# Side-chain swaps in a minibinder against a 2-oxoacid:ferredoxin oxidoreductase subunit

Target, 2-oxoacid:ferredoxin oxidoreductase subunit gamma from Chloroflexota: MHEEIAIAGTGGQGVLFAGRLLAEAALLEDREVVWMPSYGAEKRGGSVYCNIIISDERIGAMVVVRPHAAIAMNLAWTERFEPAIKPGGLLIVNKSLVPRQLKRDDIQVIYLPANDLAAELGDDSAANLIALGTLISCRPVVSPSSIYAAMDNMLAKNRKRLEFNKRALNKGLEMAPAKISPTTSSSARPHPRATSL

Starting design, a helical minibinder of 90 residues: GDAELDRVISQFTKKMMRADRLLQKIGPKGEELFLQFIAIFEQFKREISKVKNDEEMLAVYKKHLKILIKLVKILKKKLAKVEAEEAAEN

Predicted complex (target, then binder):
Amino acid sequence: MHEEIAIAGTGGQGVLFAGRLLAEAALLEDREVVWMPSYGAEKRGGSVYCNIIISDERIGAMVVVRPHAAIAMNLAWTERFEPAIKPGGLLIVNKSLVPRQLKRDDIQVIYLPANDLAAELGDDSAANLIALGTLISCRPVVSPSSIYAAMDNMLAKNRKRLEFNKRALNKGLEMAPAKISPTTSSSARPHPRATSL
Amino acid sequence: GDAELDRVISQFTKKMMRADRLLQKIGPKGEELFLQFIAIFEQFKREISKVKNDEEMLAVYKKHLKILIKLVKILKKKLAKVEAEEAAEN
């Protein structure tokens, strides 16, 4: 297994926390792991992303140019990731902030209403964890048990935050592709497109 | 050899994540250390982008792992100081 994953959005700790959680889970599975954050010039409220590489083999490349999977929490990152995803890859799009359909037909796209779902849980900070859980459900790069154990380790001294974050993660893990990716084919353009993997 | 590079990469990843976690716990009182962390990481990215083989990659990772280990020790001391100050205020 060799998976190159990108998570990107705006603002604070949620994007980098989700990336660290995924990396910690992979380390618990004795995988080779690289976690490469990017702190933009803007400290809070600006662009932030991280790259995670999980592999059973030596990790030779440090740059994720064409990810196997990505989470794009806003329109700008969605537009940047759409052309970059490998054929047969996965793109999680935050539908709450991205009001249009993507044109790639050789990748799986999940239109996740991440902010709306986070609001239902009572804290907007949940959006990134719901998206991460959805990614794992669609592309199981780590096991659910490993990611829960990683969460336990990372939040051992904050039980209230731990329980909330587990609820957010679980909400994403329960997302099956058929349940959360209603195509707009009934209202979309008349051209049929090839089924992506 | 090959096992050494894998081990050093894993150690570097763990130290990077720990440094970030410590900086988040320290909060605004750690701004200067955060800027130092950013400078270290940006230098690492510049150097690692230029490596041409495993020997060079190992050298860059080892160099920056030593720097990160020192930074993590400094961050742990800063966090302990911040936590002690908050306890004294209660």

The site centred on a target strand running from Glu32 to Tyr39, with a largely hydrophobic stretch of Val33, Val34, Trp35, Met36 and Pro37. It also took in a helix bearing Leu16, Arg20 and Leu27, and loops bearing Lys43, Arg58 and Met62. The binder's first helix lay against the target's strand and helix, its second covered Met36 to Tyr39, and its third met the Arg58 loop.

All structures and effects on binding were computational predictions, not measurements.

## Round 1

Leucine 5 to tryptophan, lysine 14 to leucine and lysine 45 to asparagine together ranked lower than the starting design. In the binder's first helix, Leu5 had rested against target Arg58 and Lys14 against target Leu27, while Lys45 in the second helix only grazed target Met36. The variant could not be placed reliably on the target, so its contacts offered no explanation.

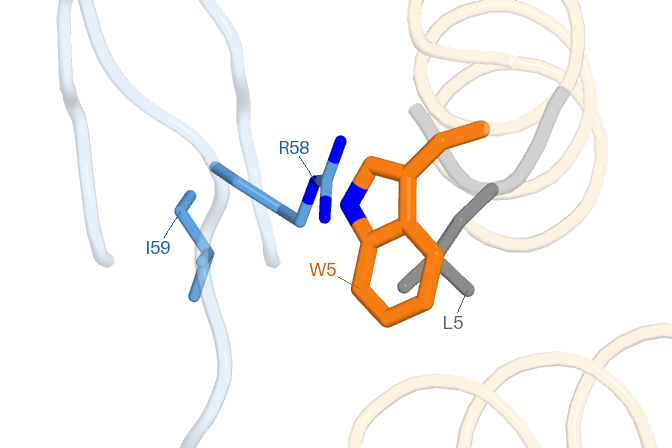
Leucine 5 to tryptophan beside target Arg58 and Ile59, with the old side chain gray, the new one orange and target residues blue. The close-ups each come from a single predicted structure, whose polar contacts are dashed; the text goes by what most predictions agree on, which may be fewer bonds.

## Round 2

Swapping aspartate 20 to leucine, aspartate 54 to isoleucine and tyrosine 61 to serine gave a design that scored below the start. Binder Asp20 and Asp54 had formed salt bridges with target Arg20 and Arg58, respectively, and binder Tyr61 had lightly touched target Val34 and Met62. Removing both charge pairs was a plausible cost, although the variant's position was uncertain.

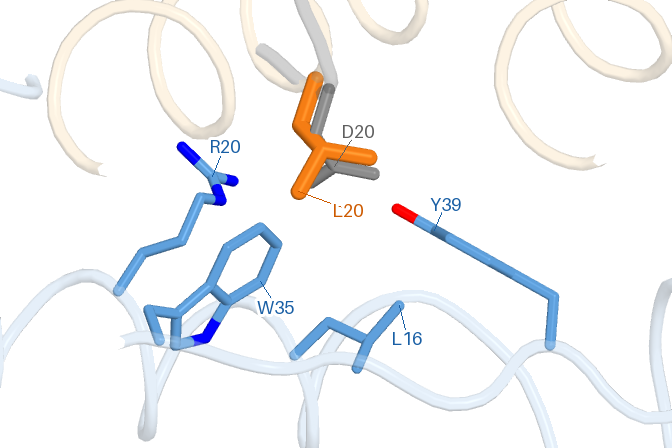
Aspartate 20 to leucine, laid onto the earlier design's pose, with target Leu16, Arg20, Trp35 and Tyr39.

## Round 3

Aspartate 6 to arginine ranked far higher than the start and became the best design so far. Asp6, in the binder's first helix, had paired with target Arg58 but also sat close to the negative charge of target Glu32. Arg6 formed a salt bridge with Glu32 while still lying against Arg58. Turning a repulsion into an attraction probably explained the gain. Farther along, binder Arg21 acquired a hydrogen bond to the backbone of target Met154.

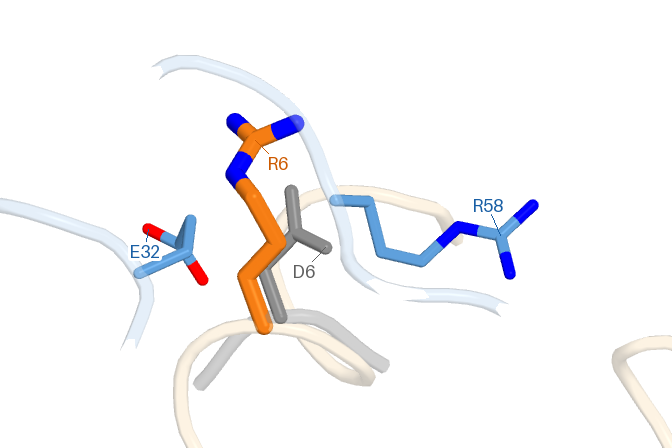
Aspartate 6 to arginine, with target Glu32 and Arg58.

## Round 4

With aspartate 54 changed to lysine, the binder scored below the best design so far. The third helix lost its salt bridge to target Arg58, and the lysine only brushed target Ile59. Nearby contacts shifted too, with binder Leu5 moving from Arg58 to Ile59. A positive side chain presumably made a poor neighbour for the target's arginine.

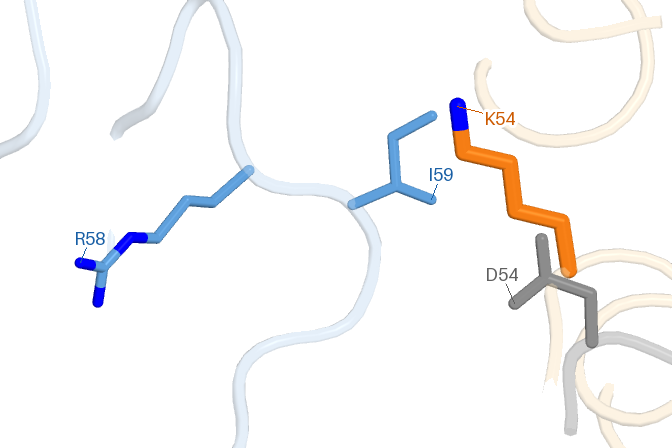
Aspartate 54 to lysine, with target Arg58 and Ile59.

## Round 5

Threonine 13 to leucine ranked far lower than the best design so far. Thr13, midway along the binder's first helix, had hydrogen-bonded to the backbone of target Val33 and nestled against Val33 and Val34. No dependable arrangement emerged for the variant. Leucine has no hydroxyl, so it may have left a backbone group of the target strand without a partner.

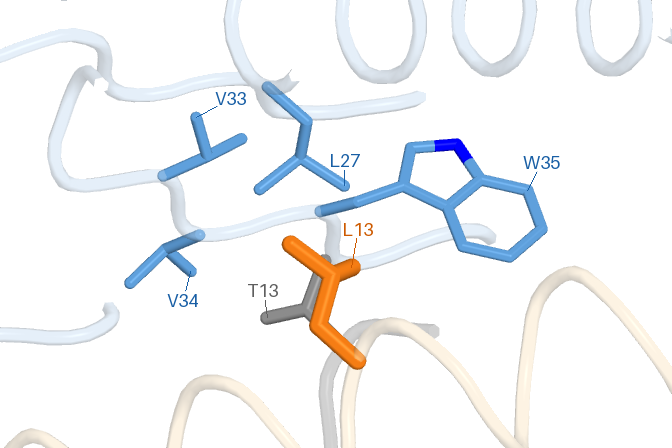
Threonine 13 to leucine, with target Leu27, Val33, Val34 and Trp35.

## Round 6

A design combining methionine 17 to asparagine, phenylalanine 34 to asparagine and phenylalanine 41 to methionine scored far below the best design so far. Binder Met17 had fitted among target Arg20, Ala23, Glu24 and Trp35. From the second helix, Phe34 had covered target Tyr39, and Phe41 target Met36 and Pro37. The new complex was too uncertain to interpret, but short, polar asparagines were likely poor substitutes on these surfaces.

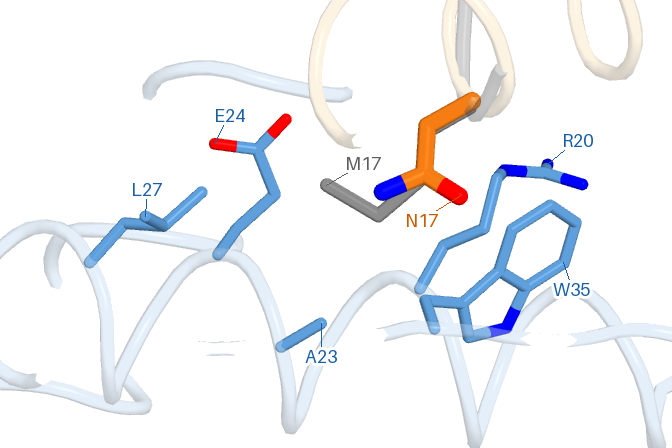
Methionine 17 to asparagine, laid onto the earlier design's pose, with target Arg20, Ala23, Glu24 and Trp35.

## Round 7

Changing aspartate 20 to serine left the binder ranking far lower than the best design so far. Asp20, in the first helix, had combined a salt bridge to target Arg20, a hydrogen bond to target Tyr39 and contact with target Trp35. Serine still touched Trp35 and hydrogen-bonded to Arg20, but the charge pair and the bond to Tyr39 were gone. Binder Phe37 also lost contact with Tyr39. A short, neutral side chain apparently could not serve both polar partners.

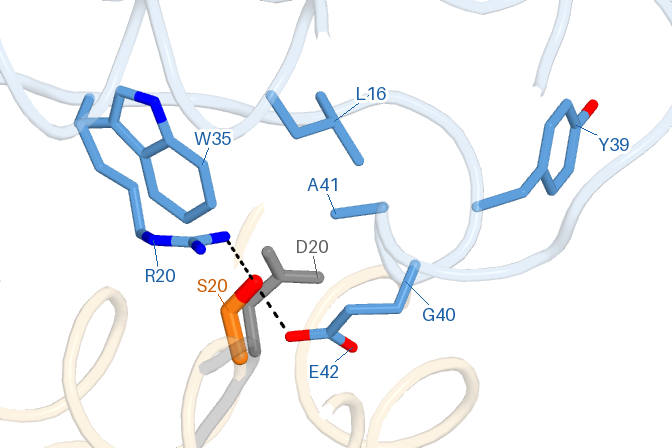
Aspartate 20 to serine, with target residues including Leu16, Arg20, Trp35 and Tyr39.

## Round 8

Phenylalanine 34 to valine, paired with aspartate 54 to leucine, scored below the best design so far. The smaller valine no longer reached target Tyr39 and scarcely met target Lys43, while the leucine made only glancing contact with target Arg58 in place of a salt bridge. Binder Arg21 also lost its bond to target Met154. Either swap could have caused the decline.

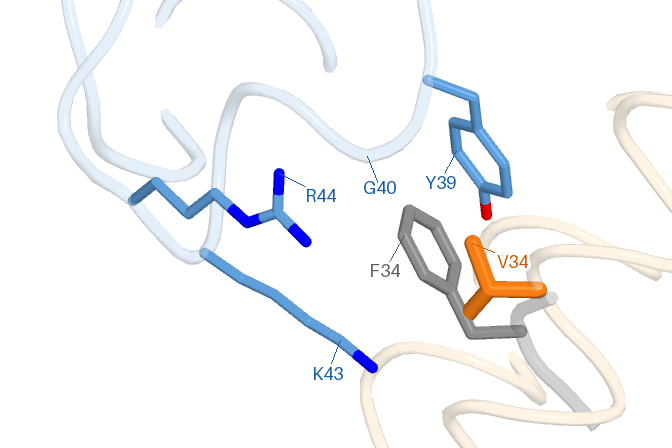
Phenylalanine 34 to valine, with target Tyr39, Gly40, Lys43 and Arg44.

## Round 9

Arginine 21 to glutamate and tyrosine 61 to phenylalanine together scored above the best design so far, and both were carried forward with Arg6. Binder position 21 gave up its hydrogen bond to target Met154, and the glutamate only skimmed Met154 and target Arg20. Binder Phe61 lay against target Met62 as the tyrosine had. Elsewhere, binder Gln24 bonded to target Gln13, and binder Met57 reached Met62.

An acid may have suited the vicinity of target Arg20 better than another arginine, and a ring without a hydroxyl may have suited Met62. The contacts did not settle which swap mattered.

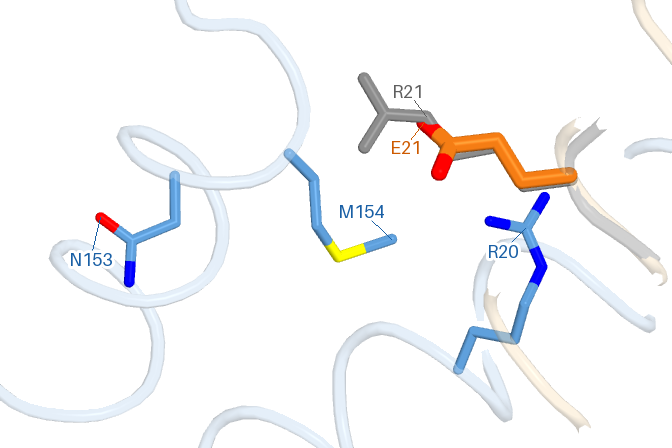
Arginine 21 to glutamate, with target Arg20, Asn153 and Met154.

## Round 10

Aspartate 20 to leucine, this time alone, ranked far lower than the new best design so far. Leucine resembles aspartate in shape but can supply neither the salt bridge to target Arg20 nor the hydrogen bond to target Tyr39. Although the variant had no reliable placement, the result suggested that this swap could have been enough to explain round 2.

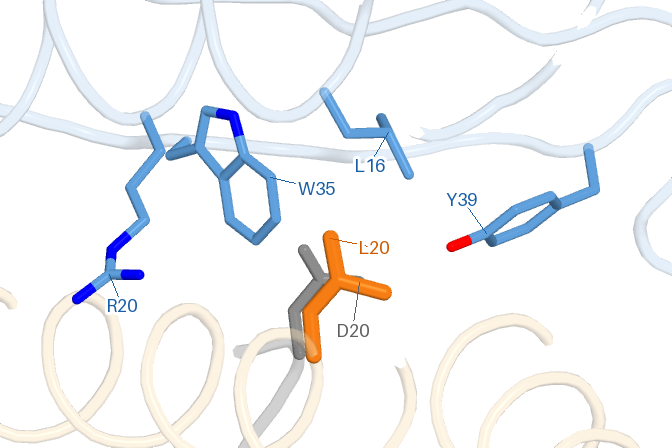
Aspartate 20 to leucine, with target Leu16, Arg20, Trp35 and Tyr39.

## Round 11

Repeated on the updated binder, aspartate 20 to serine again scored far below the best design so far. Serine kept only the contact with target Trp35, now without any hydrogen bond to target Arg20. Binder Glu21 settled against that arginine, but a neighbouring acid evidently did not compensate.

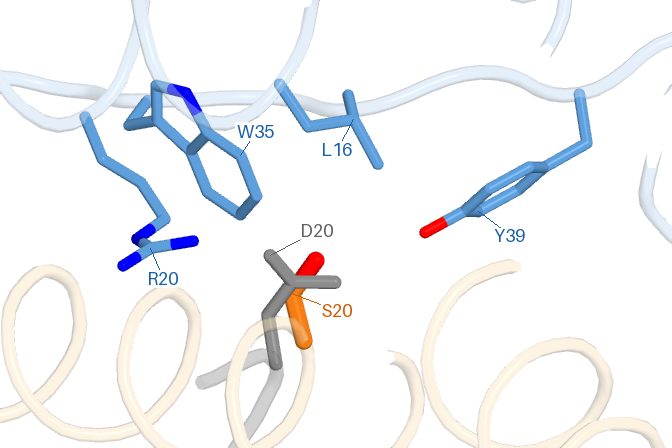
Aspartate 20 to serine, with target Leu16, Arg20, Trp35 and Tyr39.

## Round 12

The pair of threonine 13 to tryptophan and phenylalanine 37 to tyrosine ranked lower than the best design so far. The tryptophan spread across target Val34, Trp35, Met36 and Met62 but lacked threonine's bond to the Val33 backbone. Binder Tyr37 stayed against target Tyr39. Binder Phe44 lost contact with target Met36, and binder Met57 with target Gly60 and Met62, suggesting that the bulky indole gained its contacts at the expense of the other helices.

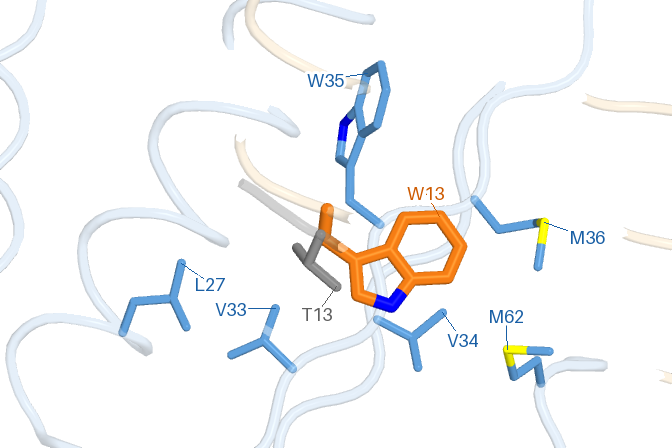
Threonine 13 to tryptophan, with target Val33, Val34, Trp35, Met36 and Met62.

## Round 13

Three swaps in the second helix, phenylalanine 34 to isoleucine, phenylalanine 37 to aspartate and isoleucine 38 to leucine, scored below the best design so far. All three original side chains had leaned on target Tyr39. Leu38 still did, but Asp37 hardly touched it and Ile34 had no consistent target contact. Stripping the aromatic neighbours from this tyrosine was the likely cost.

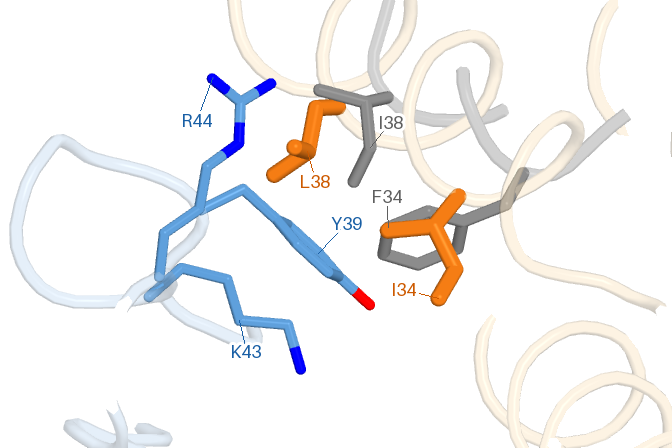
Isoleucine 38 to leucine and phenylalanine 34 to isoleucine, with target Tyr39, Lys43 and Arg44.

## Round 14

Aspartate 20 to methionine ranked far lower than the best design so far. The flexible methionine lay against target Leu16, Trp35, Pro37 and Tyr39, and binder Glu21 took over the salt bridge to target Arg20. Even broader packing and a replacement charge pair were insufficient, which implied that the advantage lay in one carboxylate placed to engage both Arg20 and Tyr39.

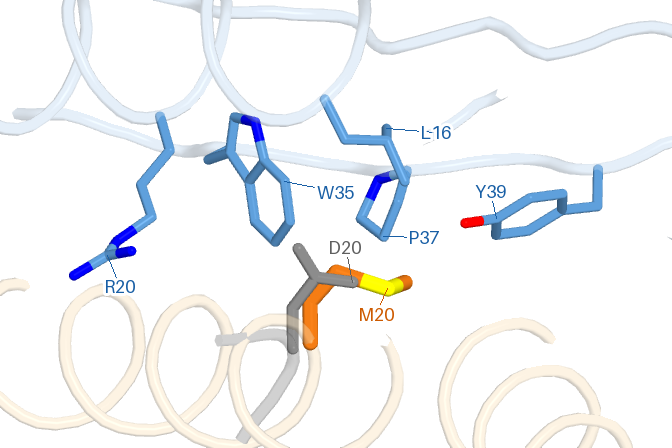
Aspartate 20 to methionine, with target Leu16, Arg20, Trp35, Pro37 and Tyr39.

## Round 15

Combining methionine 17 to glutamine, aspartate 20 to tyrosine and phenylalanine 37 to isoleucine produced a binder that scored far below the best design so far. The swaps removed the methionine lying on target Arg20, Ala23 and Trp35, the acid linking target Arg20 and Tyr39, and a ring beside Tyr39. The new contacts could not be established. Earlier rounds made the loss of binder Asp20 a likely contributor, though its share was not isolated.

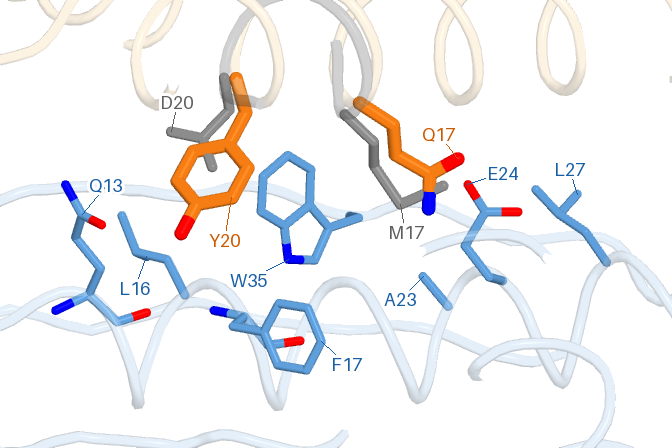
Aspartate 20 to tyrosine and methionine 17 to glutamine, with target residues including Leu16, Ala23, Glu24 and Trp35.

## Round 16

Serine 10 to lysine, isoleucine 38 to lysine and phenylalanine 41 to valine together ranked higher than the best design so far, and all three were kept. Binder Lys10 rested on target Leu27, which serine had hardly reached. Binder Lys38 preserved the contact with target Tyr39 and added a hydrogen bond to the backbone of target Gly40. Binder Val41 largely withdrew from target Met36 and Pro37, while binder Met16 gained contact with Met36.

Lysine can pack with its long hydrocarbon stem and bond through its tip, which may have outweighed the lost ring. None of these swaps was tested alone.

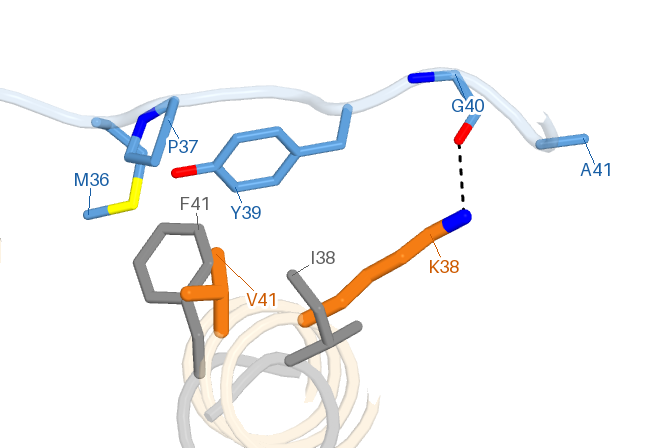
Isoleucine 38 to lysine and phenylalanine 41 to valine, with target Met36, Pro37, Tyr39 and Gly40.

## The resulting design and the target's preferences

The best design overall came from round 16: GDAELRRVIKQFTKKMMRADELLQKIGPKGEELFLQFKAIVEQFKREISKVKNDEEMLAVFKKHLKILIKLVKILKKKLAKVEAEEAAEN

It carried Arg6, Lys10, Glu21, Lys38, Val41 and Phe61, ranked far higher than the start, and had a confidently predicted interface.

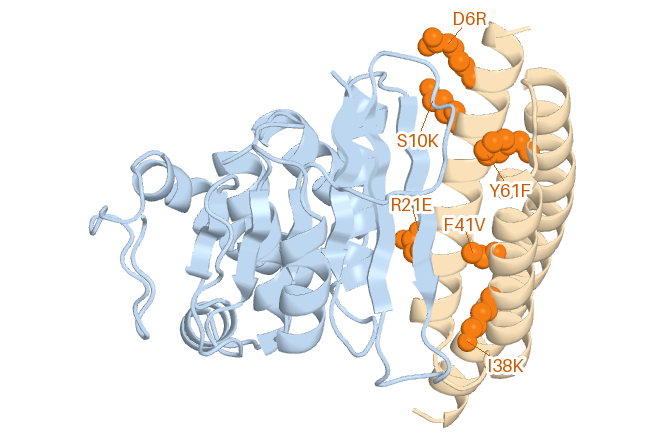
The whole final complex, with the target pale blue, the binder pale orange and side chains that differ from the start as orange spheres.

The predictions favored precisely placed polar groups along the binder's first helix: an aspartate at position 20 for target Arg20 and Tyr39, a threonine at 13 for the backbone of target Val33, and an arginine at 6 for target Glu32. In the third helix, they favored an acid at 54 facing target Arg58.

Around these anchors, the higher-ranking designs kept hydrophobic cover, with binder Met16 and Met17 on target Trp35 and binder Phe34 and Phe37 on target Tyr39. Binder Met16 was never varied, and the evidence for the other three came from combined swaps, as did that for Lys10, Glu21, Lys38, Val41 and Phe61.

The predictions disfavored an acid beside target Glu32, the removal of aromatic rings around target Tyr39, and larger hydrophobic residues in place of binder Thr13 or Asp20. At those two positions, extra packing did not make up for the lost polar bonds in predicted binding.